The target is a PTS EIIB type-2 domain-containing protein from Bacillota: MAGKLKLLVCCGNGAGTSMMIKLNVEKVTKKMGLGIQEIRHCAVSEGKSAAGQYDIVLCSKNFVSMFADAEKRGTKIVGLKNVMSAKEIEEGLAAAINK

The starting binder is a nanobody, numbered sequentially along its chain: QVQLVESGGGPVEAGGSLRLSCAASGRTFDGYIDAWFRQAPGKEREFLSVLGVFGTILSIADSVKGRFTMSRDPAKITVYLQMNGLKPEDTAVYYCAAQRVSPHFDLKSPSDYKDWGQGTQVTVSS

Backbone model:
């Protein structure tokens, strides 16, 4: 592994809300000290087609099924109940990257 | 220079409780995950539990689930292991350990943890 991850944030909300969730994910990954190549945010429909290009997708829990094809191809899908919860984001990221 | 120092071990009767402490120096909690392991005579180090950067228990071994729990005190940069319902089988040297988070870490493998305490002996009598 190159030591850096590509993350996609898809919450299905308006652009402003998606930006705030992306900024929160950036803050969590920084505190974790996790090497990040890219964090992109977008609507779920756009994210569905792009997800296969990413290591991990973070989305609201009710959108997880939208990413089933990418998951079959090896992308890890992290469904969040509270998209602003640092603890939930850490938990999901740790599970996704743990060998 | 990161240093970890365990304390709180000792003799205890079966069914009893102990709280182990692991005081860290030379770091904060940021960028680190903290774990407890134990090693009984003649056995390999056994993973017990691991705490994330935000203080969430990320994993706990089935052998101690429901009896042991981790917590921390951010002000003292100290990690705890609360052990309840102790059994003679829990007799071991208990170690705290820390590793840097990485994109493909192994939360349960001792070889992935760079920083280790000296260990504290827990002896459970029947």

The site includes the target's helical residues Val28, Lys31, Met32, Glu90, Ala94 and Ile97, strand residue Leu5, and loop residues Leu34, Asn98 and Lys99. The binder's CDR1 meets Lys31, CDR2 lies against the helices, and CDR3 reaches from Met32 to Lys99. All structures and shifts in binding here are computed, and none has been confirmed by measurement. Each variant is compared with its parent, the best design so far.

## Variant 1: G52K and H104F

Predicted affinity after G52K and H104F stands far below the parent's. In the parent, the binder's Gly52 only grazes the target's Glu90, while His104 touches Met1 and makes a backbone hydrogen bond to Lys99. A lysine near Glu90 looks attractive on charge alone, but the variant cannot be placed reliably on the target, and either change could be responsible.

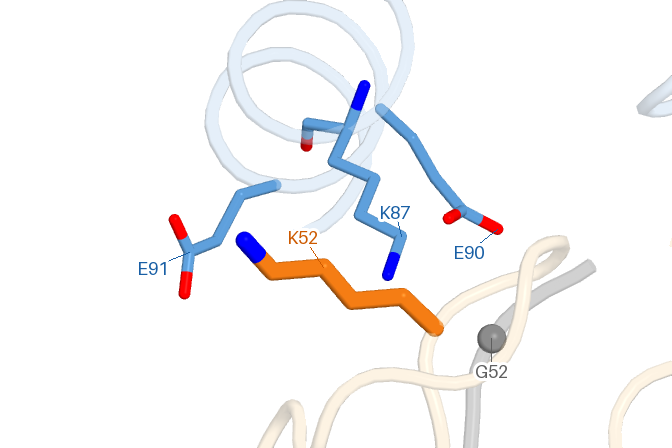
G52K is laid onto the parent's pose near target Lys87, Glu90 and Glu91, with the old side chain gray, the new one orange and target residues blue. Each close-up shows one of several predicted models, with close polar atoms joined by dashes; the discussion ignores those that don't recur across predictions.

## Variant 2: G31Y, T56R, V101P and P103F

With G31Y, T56R, V101P and P103F, modelled binding is greatly weakened, and the binding position becomes uncertain. The binder's Gly31 normally hydrogen-bonds backbone to backbone with the target's Lys31, and Thr56 skims Lys87 and Glu90. Val101 rests against the target's Met32 and Leu34, and Pro103 against Leu5 and Leu34. Replacing a glycine and relocating a proline could reshape two loops at once.

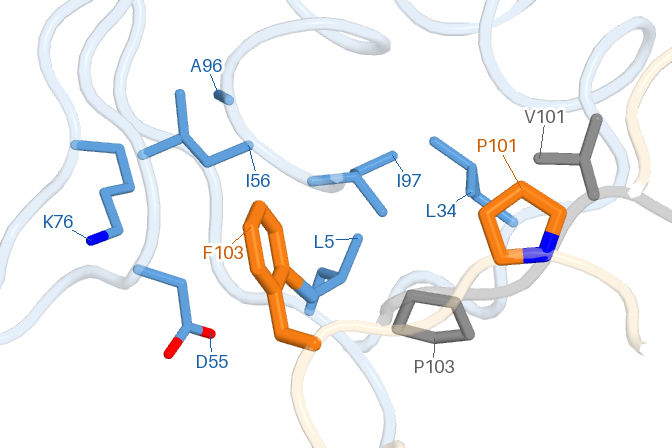
P103F and V101P are shown with target residues including Leu5, Leu34 and Ile97.

## Variant 3: V53R and P103N

V53R with P103N is predicted to bind much more loosely than the parent, with no dependable placement. The binder's Val53 lies against the target's Lys31 and Met32, so arginine would bring like charges together. Asn103 would put a polar amide where proline meets the target's two leucines. Either mismatch may explain the loss.

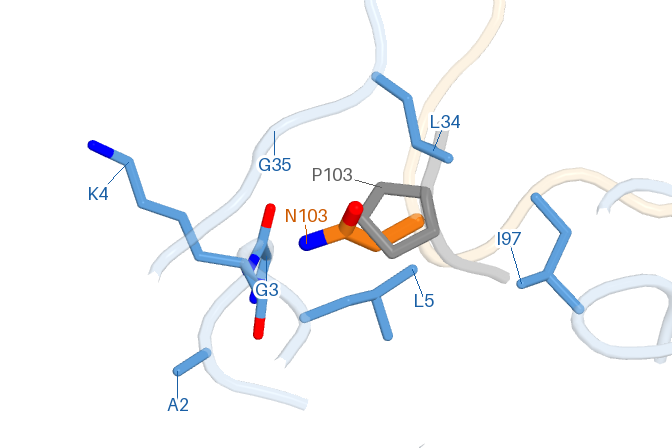
P103N is laid onto the parent's pose near target Leu5, Leu34 and Ile97.

## Variant 4: V53I and S102G

The V53I and S102G form is expected to grip the target far less tightly, and its pose is unresolved. Isoleucine adds just one carbon to the binder's Val53, whose backbone bonds to the target's Glu90. Ser102 only brushes the target's Leu34 and Ile97, so the contacts offer little explanation. Crowding at 53 or a floppier CDR3 are possibilities.

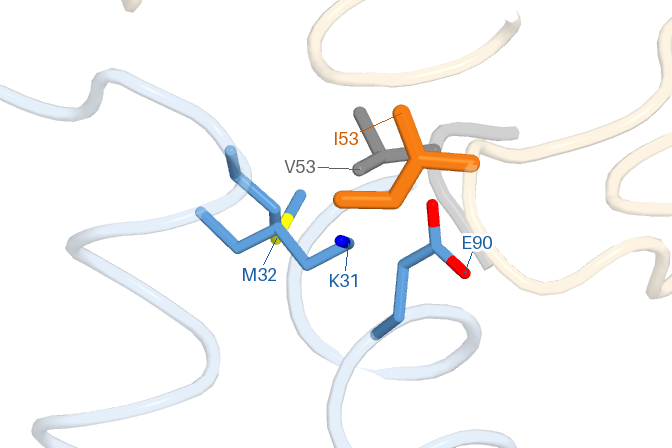
V53I is shown with target Lys31, Met32 and Glu90.

## Variant 5: D30M and S102T

For D30M with S102T, the predicted binding outlook is strongly negative, and no trustworthy complex emerges. The binder's Asp30 forms a salt bridge with the target's Lys31, which uncharged methionine cannot make. That is a plausible cost, although the branching that threonine adds to CDR3 may also matter.

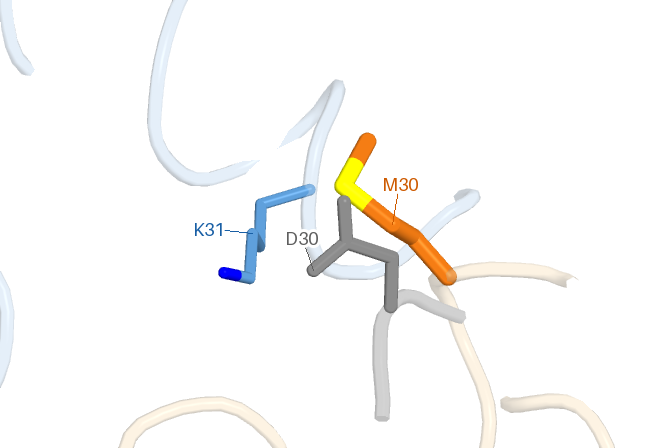
D30M is shown with target Lys31.

## Variant 6: V101I and F105M

After V101I and F105M, computed affinity stands above the parent's. The binder's Ile101 keeps valine's contacts with the target's Met32 and Leu34 and also reaches Ile97, suggesting a fuller fit to this hydrophobic patch. Met105 gives up phenylalanine's packing against Ala94, Ile97 and Asn98 but keeps the backbone bond with Lys99.

Elsewhere, the binder's Thr56 gains a hydrogen bond to the target's Glu90, and His104 a backbone bond with Ile97. Both changes carry forward, sharing the credit.

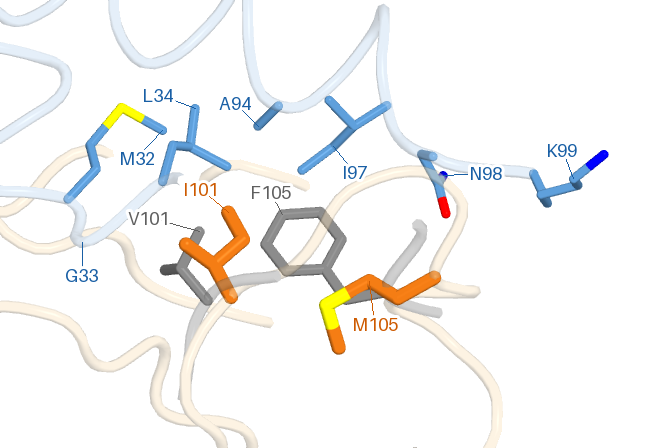
F105M and V101I are shown with target residues including Met32, Leu34, Ile97 and Lys99.

## Variant 7: G52Y, P103L, L107V and K108R

Together, G52Y, P103L, L107V and K108R improve predicted binding. Where glycine offered almost nothing, the binder's Tyr52 lies against the target's Glu90 and Ala94 and hydrogen-bonds to Asn98, a good use of a ring with a polar tip. Leu103 keeps proline's current contacts with the target's Gly3 and Leu5 and adds Ile97. Val107 loses leucine's hold on Ala94 and most of its hold on Asn98, while neither residue at 108 consistently reaches the target.

The binder's Thr56 gains hydrogen bonds to the target's Lys87 and Glu90, as Val53 and Leu58 shed some packing. All four changes enter the new parent.

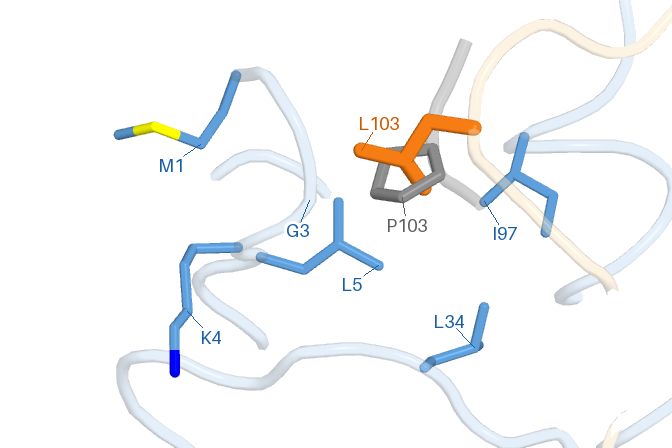
P103L is shown with target residues including Gly3, Leu5 and Ile97.

## Variant 8: D30E and I101T

D30E with I101T is modelled as a looser binder than the parent. The binder's Glu30 still touches the target's Lys31 but loses the salt bridge, so keeping the charge does not guarantee keeping the geometry. Thr101 trades isoleucine's nonpolar contact with the target's Met32 for a hydrogen bond to its backbone. That bond and some new packing elsewhere apparently fail to cover the losses.

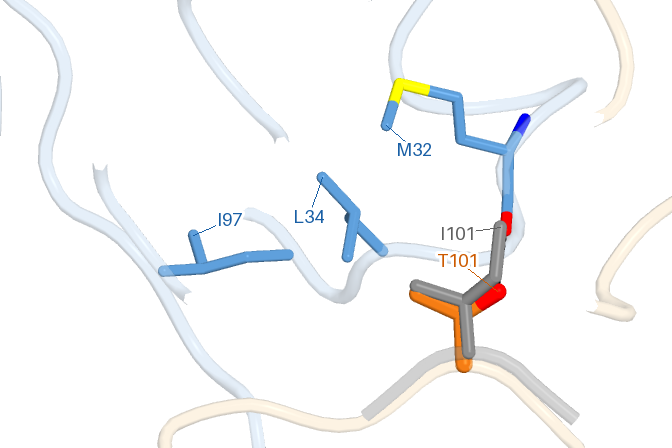
I101T is shown with target Met32, Leu34 and Ile97.

## Variant 9: T56Q and I101M

The T56Q and I101M form is predicted to hold the target far less tightly, and where it sits is unclear. The binder's Thr56 hydrogen-bonds to the target's Glu90 and the backbone of Lys87, an arrangement that longer glutamine may not reproduce. Methionine at 101 remains hydrophobic but lacks isoleucine's compact branching beside the target's Met32.

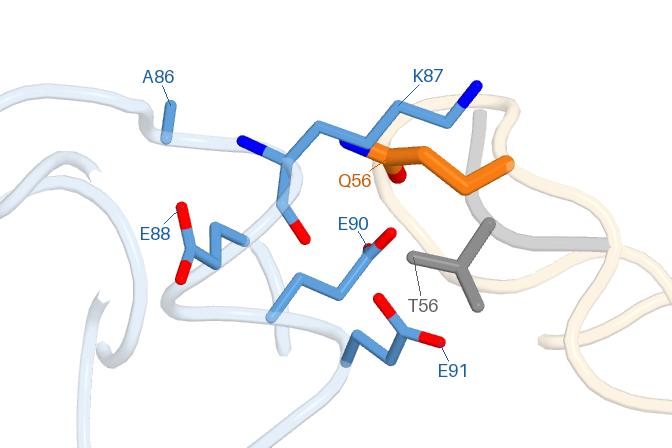
T56Q is laid onto the parent's pose near target Lys87, Glu90 and Glu91.

## Variant 10: L103W and D106Q

The computed outlook for L103W with D106Q is much poorer than the parent's. The binder's Trp103 keeps the target's Leu5 and Ile97, loses Gly3 and reaches Ile56. Gln106 settles against Lys99, which aspartate only grazed, and Met105 gains a backbone bond with Ile97. These contacts do not explain the drop, though tryptophan's bulk or the lost negative charge near Lys99 might.

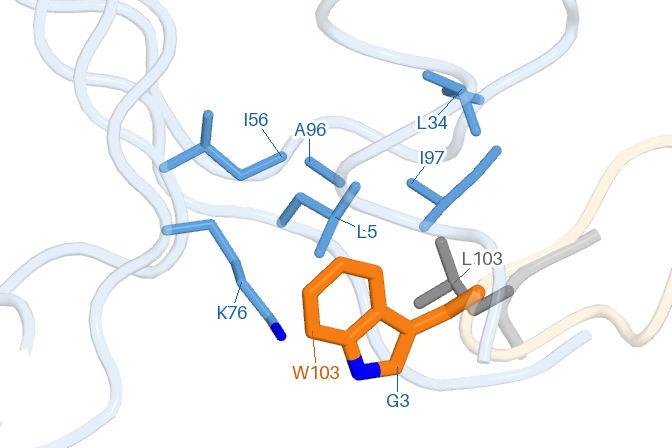
L103W is shown with target residues including Gly3, Leu5, Ile56 and Ile97.

## Variant 11: Y52G, I101V, L103F and V107R

Expected affinity after Y52G, I101V, L103F and V107R falls far below the parent's. Removing the binder's Tyr52 erases its packing and its bond to the target's Asn98, and Thr56 loses its hydrogen bonds to Lys87 and Glu90. Val101 touches the target's Leu34 instead of Met32, and Phe103 exchanges Gly3 for Met1. Arg107 gains hydrogen bonds to Ala94 and Asn98, but these seem to count for less than the CDR2 network.

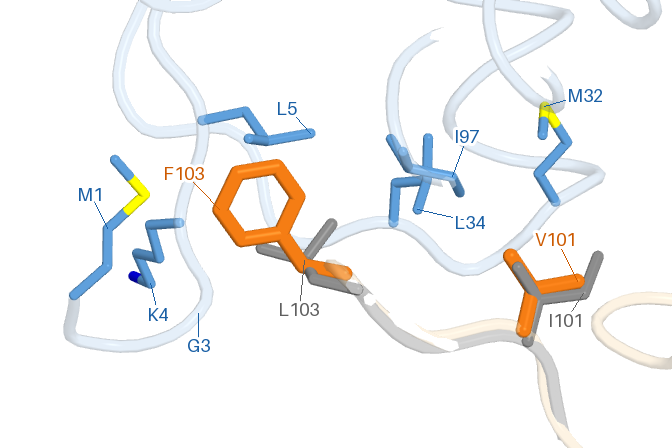
L103F and I101V are shown with target residues including Leu5, Met32, Leu34 and Ile97.

## Variant 12: G31A and S102P

G31A with S102P sharply weakens predicted binding and leaves the pose in doubt. The binder's Gly31 bonds to the target's Lys31 through its backbone, where even a methyl group might interfere. Ser102 scarcely meets the target's Ile97, but proline would restrict the shape of CDR3.

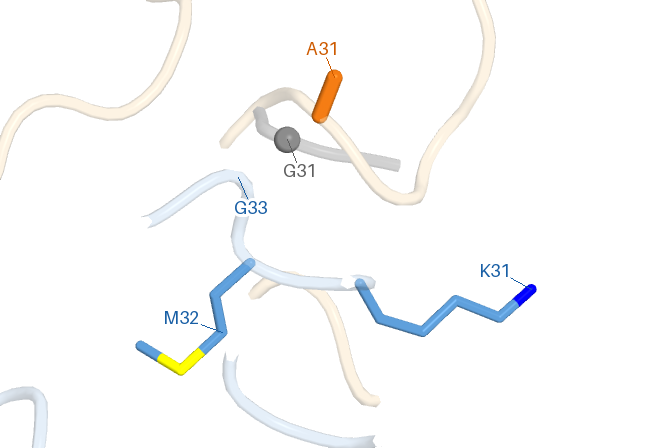
G31A is laid onto the parent's pose near target Lys31, Met32 and Gly33.

## Variant 13: I33L and D112E

I33L with D112E is predicted to bind more tightly than the parent. Neither binder position makes lasting contact with the target in the parent or the variant. Yet the binder's Thr56 gains a hydrogen bond to the backbone of the target's Glu91, and the backbones of His104 and Met105 bond to Asn98. The benefit may come indirectly, through how the loops sit. Both changes are kept.

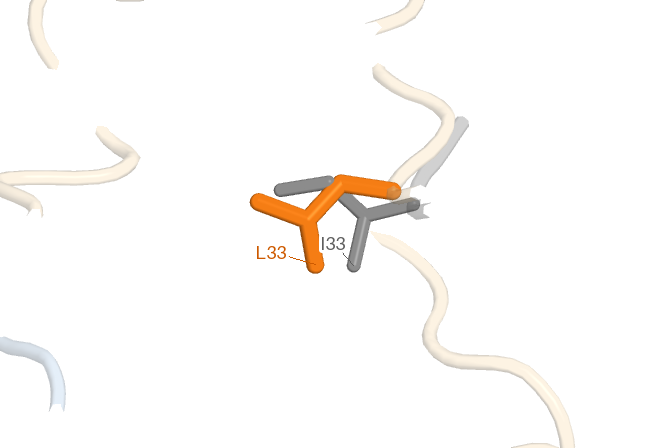
I33L is shown, with no target residue close enough to draw.

## Variant 14: D30T and R100K

The D30T and R100K form has a far weaker modelled grip and no reliable position on the target. Threonine cannot replace the salt bridge from the binder's Asp30 to the target's Lys31, a bridge also sacrificed with methionine and glutamate. Arg100 does not consistently touch the target, so any effect of R100K is probably indirect.

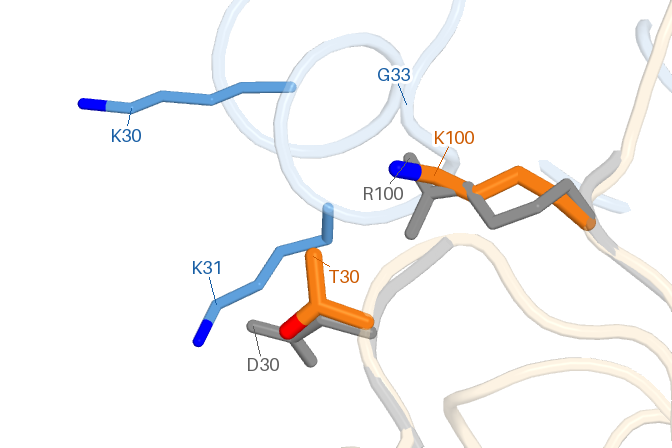
D30T and R100K are laid onto the parent's pose near target Lys30, Lys31 and Gly33.

## Variant 15: T56R and L103F

With T56R and L103F, the predicted outlook is heavily negative, and the complex is poorly defined. Arginine might seem to suit the target's Glu90 and Glu91, but the binder's small Thr56 already hydrogen-bonds to both. Phe103 puts a rigid ring where leucine fits against the target's Gly3, Leu5 and Ile97. Both changes appear in earlier setbacks, though never alone.

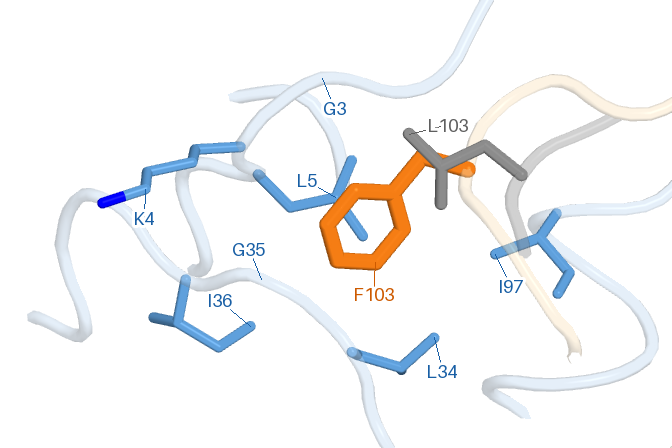
L103F is shown with target residues including Gly3, Leu5 and Ile97.

## Variant 16: F54W, G55Q, D106Q and R108P

Computed affinity after F54W, G55Q, D106Q and R108P is far below the parent's, with no convincing pose. The binder's Phe54 nestles among the target's Val28, Lys31, Ala86, Lys87 and Glu90, and the backbones of Phe54 and Gly55 both bond to Glu90. Larger residues could disrupt this turn. The binder's Asp106 and, faintly, Arg108 touch the target's Lys99, so losing their charges may contribute too.

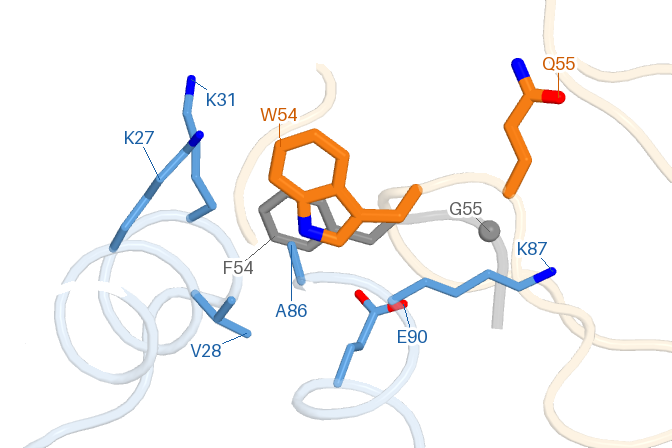
F54W and G55Q are laid onto the parent's pose near target residues including Val28, Lys31 and Glu90.

## The resulting design

The best design is variant 13, carrying I33L, G52Y, V101I, P103L, F105M, L107V, K108R and D112E. It is predicted to bind far better than the start, with a confidently modelled interface.

Its sequence is: QVQLVESGGGPVEAGGSLRLSCAASGRTFDGYLDAWFRQAPGKEREFLSVLYVFGTILSIADSVKGRFTMSRDPAKITVYLQMNGLKPEDTAVYYCAAQRISLHMDVRSPSEYKDWGQGTQVTVSS

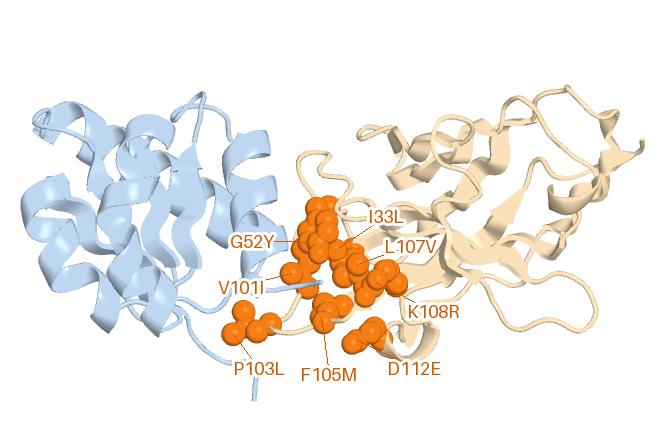
The whole final complex shows the target in pale blue, the binder in pale orange and side chains that differ from the start as orange spheres.

## What this target wants

The predictions favor a binder that holds the target's Lys31 with Asp30 and the backbone of Gly31, and surrounds Glu90 with CDR2. That loop does best with a hydrogen-bonding aromatic at 52, compact Val53, phenylalanine at 54, glycine at 55 and a short hydroxyl side chain at 56. In CDR3, they favor branched aliphatic residues, Ile101 against the target's Met32 and Leu103 against Leu5 and Ile97, followed by backbone hydrogen bonds from binder residues 104, 105 and 107 to the target's Ile97 through Lys99.

Because every variant combines changes, these preferences are inferences. They argue against replacing the binder's Asp30, Gly31, Val53 or Ser102, lengthening the side chain at 56, putting aromatics at 103 or polar residues at 101 or 103, and adding positive charge to CDR2 merely because glutamates lie nearby.